The site on this target, the PTS sugar transporter subunit IIA from Treponema sp., poses a problem of mixed chemistry. A helix rich in leucines lies among lysines and other polar residues, so a binder must cover greasy side chains while accommodating charges close by. Here an 83-residue minibinder meets it with its second and third helices. Every structure and outcome here is computed, and none is measured.

Target sequence: MFLGKIFNPKAIKLDLESDFKDEVFEELIEVLVSSEPSLNRNEILFALQERERLMSTGIKKGVALPHCKIKGIQGVRGAIGVSQKGIEYNALDLNPVHLIFMIVASSEDSLGYLQVLKQLALILNERAFLQGILEQNTAVDVHELIKSYEKKMAEKKII

Starting binder: SIIKELESLIKKLEKAVKEKAGPEKAQKMFVSLIDIAMKLVERGDKDIDIDEAMVILSQDTPYDMLKLMLKYAKKILEKVKAQ

In silico complex, binder last:
């Protein structure tokens, strides 16, 4: 399972309206449910909030990775949110968050979740990728950029 | 074997922590660790803690990542050998 499949264009929102972390969870859940209506909003929100209580998922350089596992679904899906103005997320480095990768995985699919995590690790170290996403004007262009970088990272995988 | 791969990675992680290796090496070693974890899950090992892997990814510095990767890899090795 590759990031281009996880973050389809319908699940990419370039103009987040939220100002705060609690708002952005709800906003991105609506984006995700719009592309997959069978998902349970309240279950996802609860799981994200439970995970967030352990430690902020706002990492650094304006990026957050809210994530959770839920039962009764298959595979992994996600939503991407972009906020040019920034979100007060209580990130670990105390900076506003501009780019959010929300991940919702089946509690029964450890392989899919690990594969997404591996691909995120490859992409999130690329400064050009993060900056490039913030410069895109459409969800389709963001999706194409993700696929392009994922392909580059797979080609550079030498252990 | 997968266990030998993990033991080899642990030795490399110990060296990388001592040398305070940079972000590229930390990234490559994280990918190697996740590849091993995927192989273990694929063969039926259920005790792989994915939330701990997300904590590693969220660290501010390569040094903190490497320290947590080492701890995680050792925890996995202990669980697998206790089978």
């Amino acid at each position: 399972m590759f990031l281009g499949k996880i973050f389809n264009p319908k699940a990419i929102k370039l103009d987040l309206e939220s100002d705060f972390k609690d708002e952005v969870f709800e906003e991105l859940i609506e984006v995700l449910v719009s592309s997959e209506p069978s998902l349970n909003r309240n279950e996802i929100l609860f799981a994200l909030q439970e995970r967030e209580r352990l430690m902020s998922t706002g990492i650094k350089k304006g990026v957050a990775l809210p994530h959770c596992k839920i039962k009764g679904i298959q595979g992994v899906r996600g939503a991407i949110g972009v906020s040019q103005k920034g979100i007060e997320y209580n990130a670990l480095d105390l900076n506003p968050v501009h780019l959010i990768f929300m991940i919702v995985a089946s509690s029964e699919d450890s392989l899919g979740y690990l594969q997404v995590l591996k691909q995120l690790a490859l992409i999130l170290n690329e400064r050009a990728f993060l900056q490039g996403i913030l410069e895109q004007n459409t969800a389709v262009d963001v999706h194409e950029l993700i696929k392009s970088y994922e392909k580059k990272m797979a080609e550079k995988k030498i252990i | 074997s997968i266990i030998k791969e993990l033991e080899s990675l642990i030795k490399k992680l110990e060296k990388a922590v001592k040398e305070k290796a940079g972000p590229e090496k930390a990234q490559k070693m994280f990918v190697s660790l996740i590849d091993i974890a995927m192989k273990l899950v694929e063969r039926g090992d259920k005790d792989i803690d994915i939330d701990e892997a997300m904590v590693i990814l969220s660290q501010d510095t390569p040094y903190d990542m490497l320290k947590l990767m080492l701890k995680y890899a050792k925890k996995i090795l202990e669980k697998v050998k206790a089978q």

The binder's Glu42, on helix 2, rests against the target's Leu111. With a budget only for variants that improve binding, does serine in place of Glu42 qualify? It doesn't; predicted binding is about flat. Serine only grazes Leu111, while the binder's Asp51 gains a salt bridge to the target's Arg51. The glutamate's contact seems dispensable.

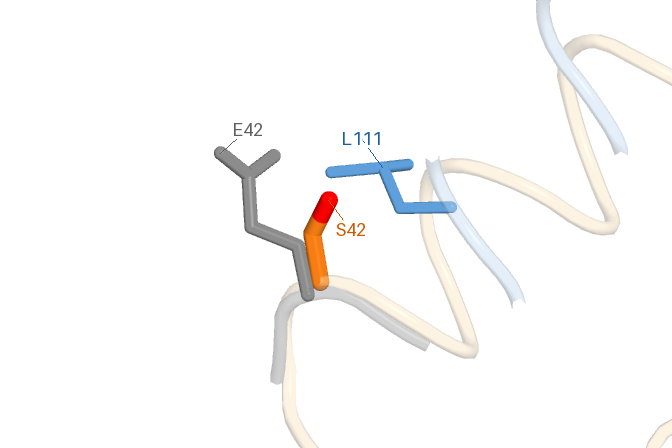
Serine in place of Glu42 beside Leu111, with the old side chain gray, the new one orange and target residues blue. Only one of the repeated predictions is pictured each time, with dashes for its possible hydrogen bonds; a bond that most other predictions lack is treated as absent in the text.

Does glycine in place of Asp35, which pairs with the target's Lys118 and Lys157 from helix 2, bring stronger binding? No, predicted binding weakens, and the model finds no reliable pose. Glycine removes the charge and tends to loosen helices; either could be responsible.

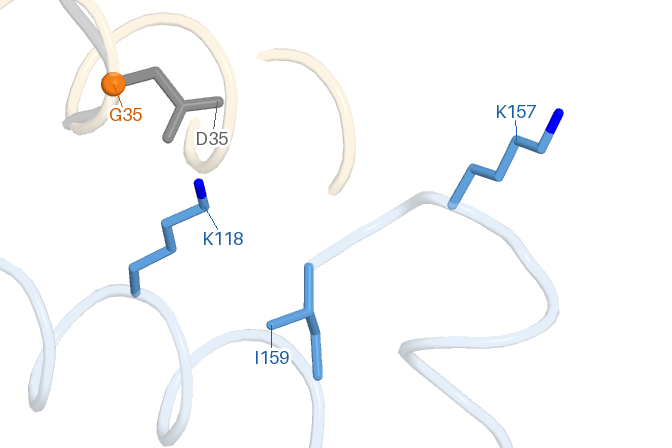
Glycine in place of Asp35, with the target's Lys118, Lys157 and Ile159.

Nearby, the binder's Ile34 packs against the target's Leu114 and Lys118. Would tryptophan in place of Ile34 be a gain or a loss? A predicted loss, with the binder's placement left uncertain. The double ring is probably too bulky for this spot.

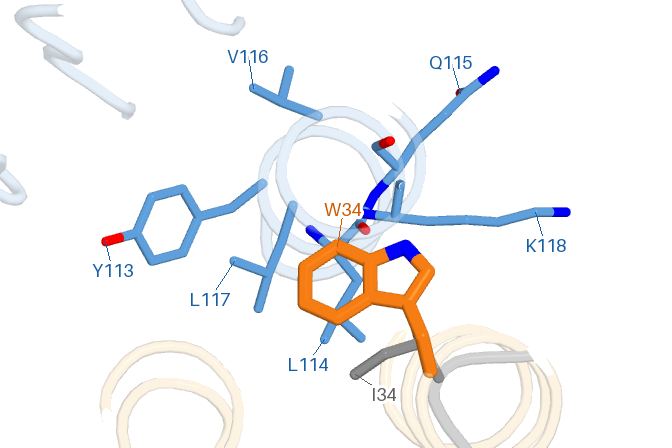
Tryptophan in place of Ile34, laid onto the earlier pose, with target residues Tyr113 through Lys118.

On helix 3, Leu57 touches the target's Leu65, Leu117 and Ala121. Does valine in place of Leu57 qualify as an improvement? It doesn't; computed binding holds about level. Valine keeps only Ala121, and the binder's Asp35 stops packing on the target's Lys118. Some shortening appears tolerable here.

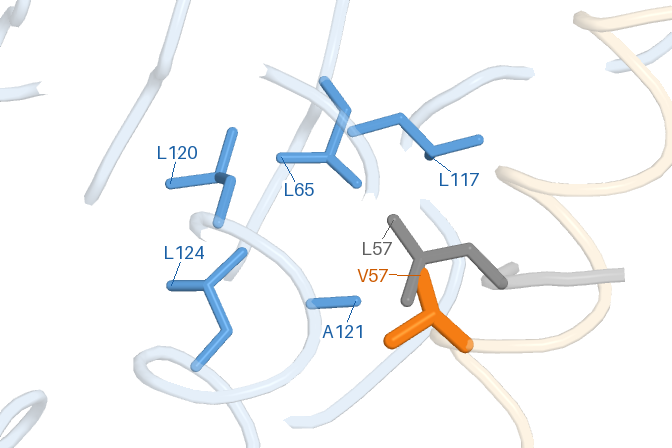
Valine in place of Leu57, with the target's Leu65, Leu117, Leu120, Ala121 and Leu124.

Met38, on helix 2, lies across the target's Leu111, Leu114 and Gln115. Does lysine in place of Met38 strengthen binding? No, it is predicted to weaken, and no dependable pose emerges. Lysine is similarly long and flexible, but its charge probably sits poorly between leucines.

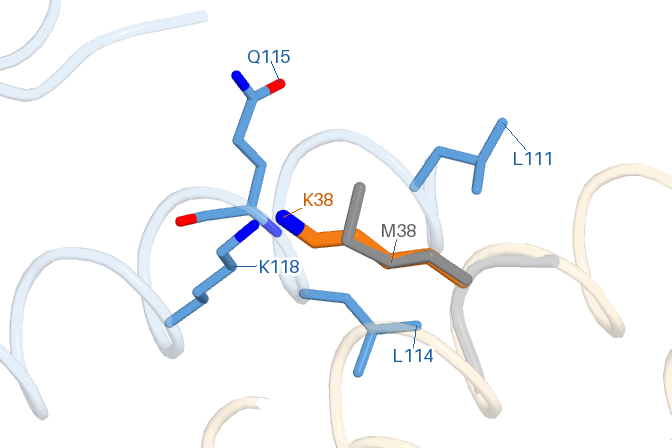
Lysine in place of Met38, laid onto the earlier pose, with the target's Leu111, Leu114, Gln115 and Lys118.

Ala53, on helix 3, just brushes the target's Leu117. Would valine in place of Ala53 be a gain or a loss? Neither, by prediction. Valine packs against Leu117 and helix 3 picks up other contacts, but on helix 2 Gln27, Val31 and Ile34 each lose one. The shifts may cancel out.

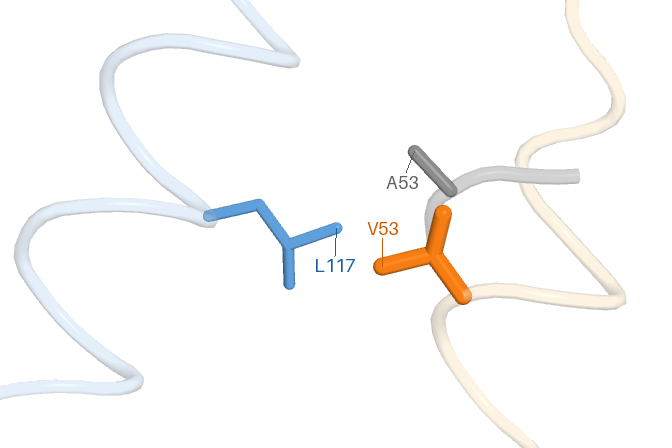
Valine in place of Ala53, beside the target's Leu117.

Back at the binder's Met38, which covers the target's Leu111, Leu114 and Gln115, does phenylalanine in its place make the cut? It doesn't; predicted binding goes down, and the complex cannot be modelled with confidence. Hydrophobicity alone seems insufficient, perhaps because a rigid ring cannot fit where methionine does.

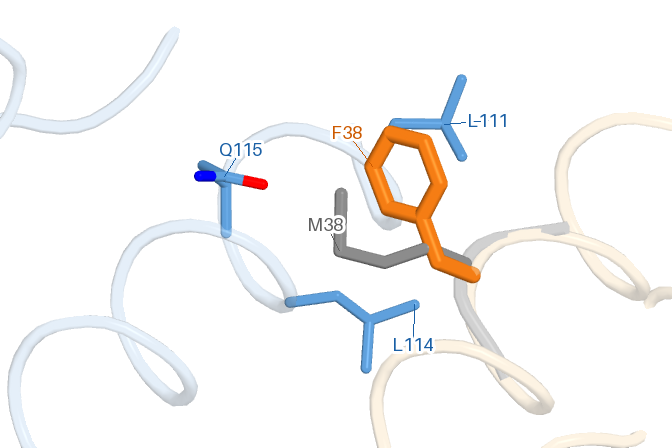
Phenylalanine in place of Met38, with the target's Leu111, Leu114 and Gln115.

Phe30, on helix 2, packs against the target's Leu117 and Ala121. Does tyrosine in place of Phe30 bring stronger binding? Yes, stronger binding is predicted, and this becomes the best design so far. The ring keeps Ala121, loses Leu117 in this model and shows no new hydrogen bond, so the contacts don't explain the gain.

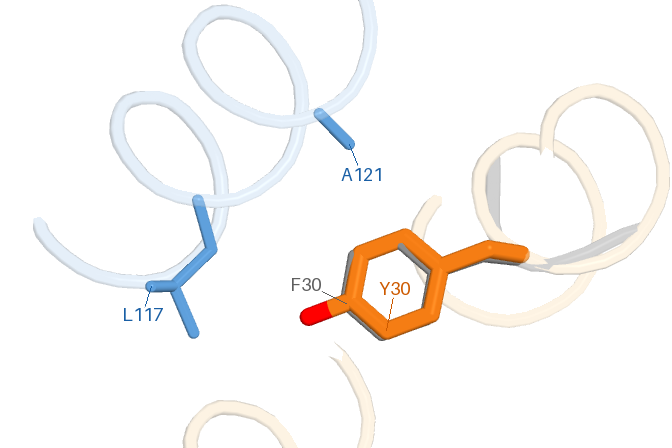
Tyrosine in place of Phe30, with the target's Leu117 and Ala121.

With Tyr30 carried forward, would isoleucine in place of Met38, over the target's Leu111, Leu114 and Gln115, be a gain or a loss? Neither; computed binding is about the same, and methionine stays. Isoleucine reaches the same residues, suggesting that a medium-sized aliphatic side chain is what fits.

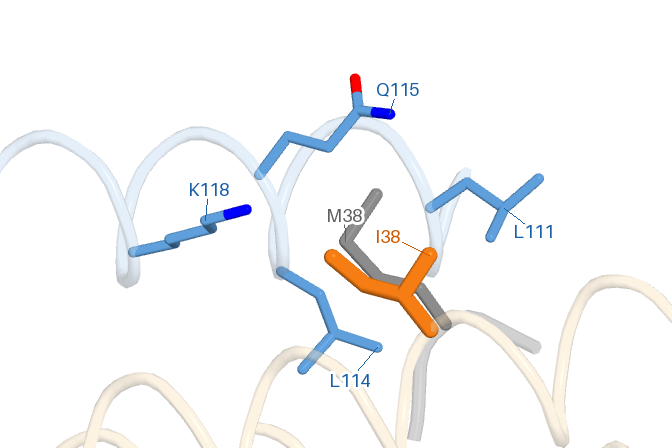
Isoleucine in place of Met38, with the target's Leu111, Leu114, Gln115 and Lys118.

Met38 still covers that patch of the target. Does lysine in place of Met38 qualify now that the binder has Tyr30? It doesn't; predicted binding falls steeply, again without a trustworthy pose. The likely cost remains a charge forced against leucines, with the target's positive Lys118 nearby.

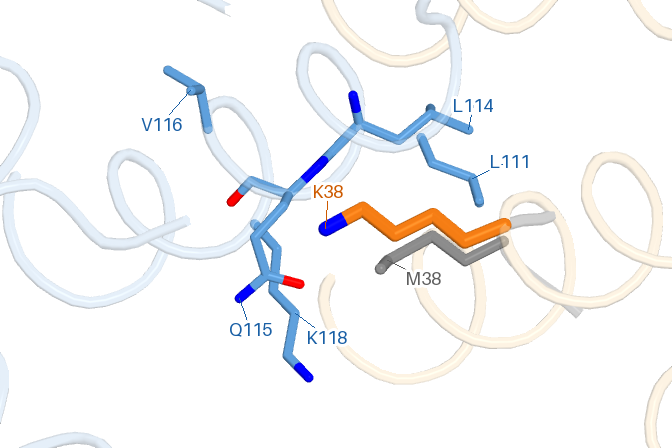
Lysine in place of Met38, laid onto the earlier pose, with the target's Leu111, Leu114, Gln115, Val116 and Lys118.

Ala37, on helix 2, makes only glancing contact with the target's Leu114. Does phenylalanine in place of Ala37 tighten binding? No, modelled binding weakens. The ring does pack on Leu114, and the binder's Gln27 gains contact with the target's Leu122. These contacts leave the loss unexplained, though crowding is possible.

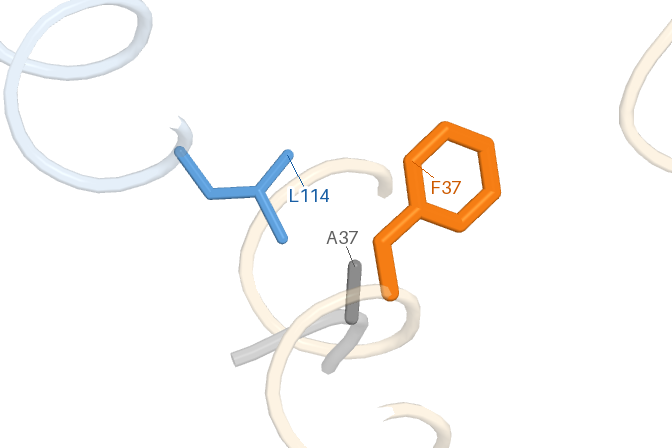
Phenylalanine in place of Ala37, beside the target's Leu114.

In the best design so far, Ile34 rests on the target's Leu114. Would aspartate in place of Ile34 be a gain or a loss? A large predicted loss. The binder adopts a different pose, in which the aspartate pairs with the target's Lys60. Burying a carboxylate against leucine is costly, which probably disfavors the original arrangement.

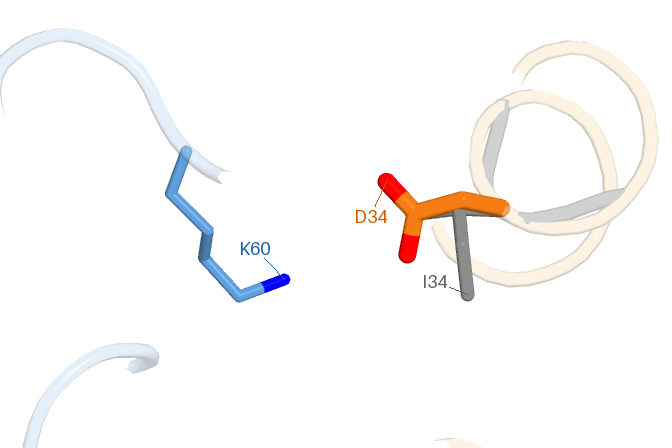
Aspartate in place of Ile34 beside the target's Lys60, with the old binder laid onto the new pose.

Gln27, on helix 2, hydrogen-bonds to the backbone of the target's Ala121 and Leu122 and touches Asn125. Does arginine in place of Gln27 earn its keep? It doesn't; predicted binding drops. Arginine retains Asn125 but loses the backbone bonds, suggesting that glutamine's shorter amide suits their geometry.

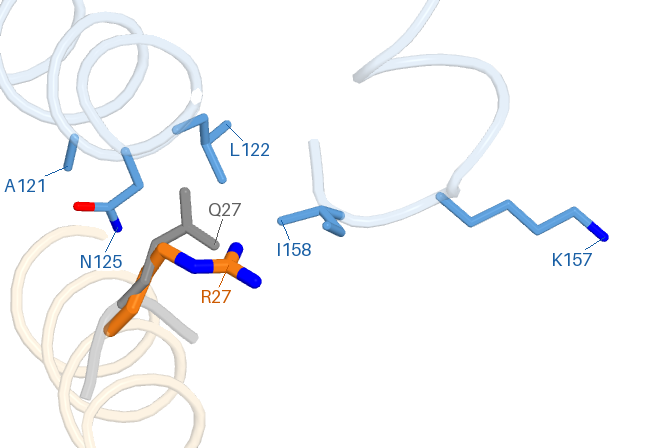
Arginine in place of Gln27, with the target's Ala121, Leu122, Asn125, Lys157 and Ile158.

Ile50, on helix 3, packs against the target's Tyr113 and Leu114. Does threonine in place of Ile50 bring stronger binding? Yes, predicted binding is far stronger, and the change is kept. Threonine holds both contacts, touches Ser110 and hydrogen-bonds to the target's Lys69, which also forms a salt bridge with the binder's Asp51. With a methyl and a hydroxyl, threonine probably suits this border between greasy and charged surfaces.

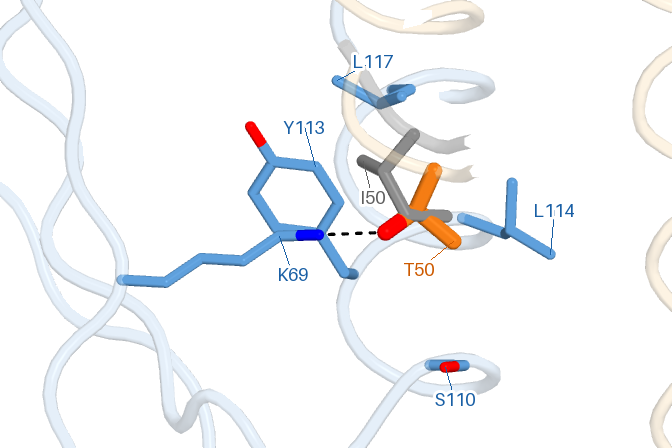
Threonine in place of Ile50, with the target's Lys69, Ser110, Tyr113, Leu114 and Leu117.

Further along helix 3, Ser58 scarcely reaches the target's Ile59 and Leu65. Would isoleucine in place of Ser58 be a gain or a loss? A predicted gain, so it joins Tyr30 and Thr50 in the best design so far. Isoleucine packs against the target's Met55, Ile59 and Leu65, likely covering greasy loop residues that serine left open. The binder's Gln27 loses its contact with the target's Asn125.

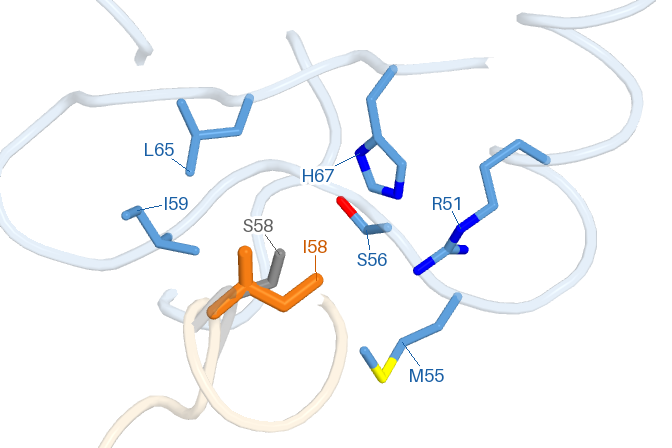
Isoleucine in place of Ser58, with the target's Arg51, Met55, Ser56, Ile59, Leu65 and His67.

The binder's Leu57 now lies against the target's Leu117, Leu120 and Ala121. Is alanine in place of Leu57 worth paying for? It isn't; computed binding goes down. Alanine hardly reaches Ala121, Tyr30 loses contact with the target's Leu117, and Asp51 switches from the target's Lys69 to Arg51. Valine was tolerated in the starting design, but a lone methyl probably leaves too large a gap.

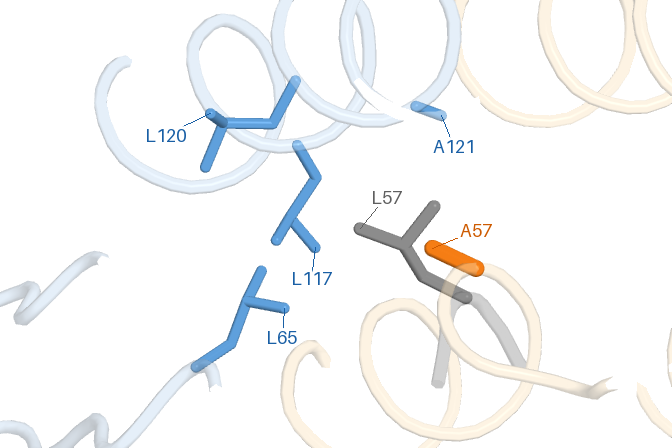
Alanine in place of Leu57, with the target's Leu65, Leu117, Leu120 and Ala121.

The best design overall carries Tyr30, Thr50 and Ile58. It is predicted to bind far better than the start, with a confidently modelled interface.

Final binder: SIIKELESLIKKLEKAVKEKAGPEKAQKMYVSLIDIAMKLVERGDKDIDTDEAMVILIQDTPYDMLKLMLKYAKKILEKVKAQ

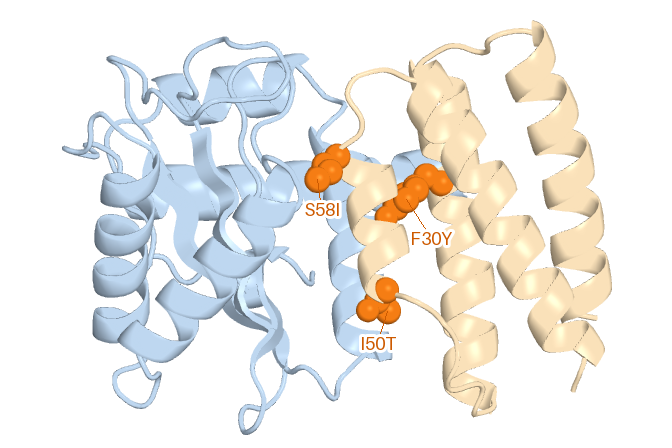
The final complex, with the target pale blue, the binder pale orange and the side chains that differ from the start as orange spheres.

For this target, the predictions favor a well-fitted nonpolar center with polar partners around it. Against the target's leucine-rich helix, they prefer isoleucine at binder position 34, methionine or isoleucine at 38, tyrosine over phenylalanine at 30, and more bulk than alanine at 57. Isoleucine at 58 extends the cover to the target's loop residues.

At the edges, they favor Gln27 for the target's backbone at Ala121 and Leu122, Asp35 for its Lys118, and Thr50 with Asp51 for its Lys69. Binder positions 42 and 53 look more forgiving. They disfavor aspartate at 34, lysine at 38, large rings at 34, 37 or 38, glycine at 35 and arginine at 27.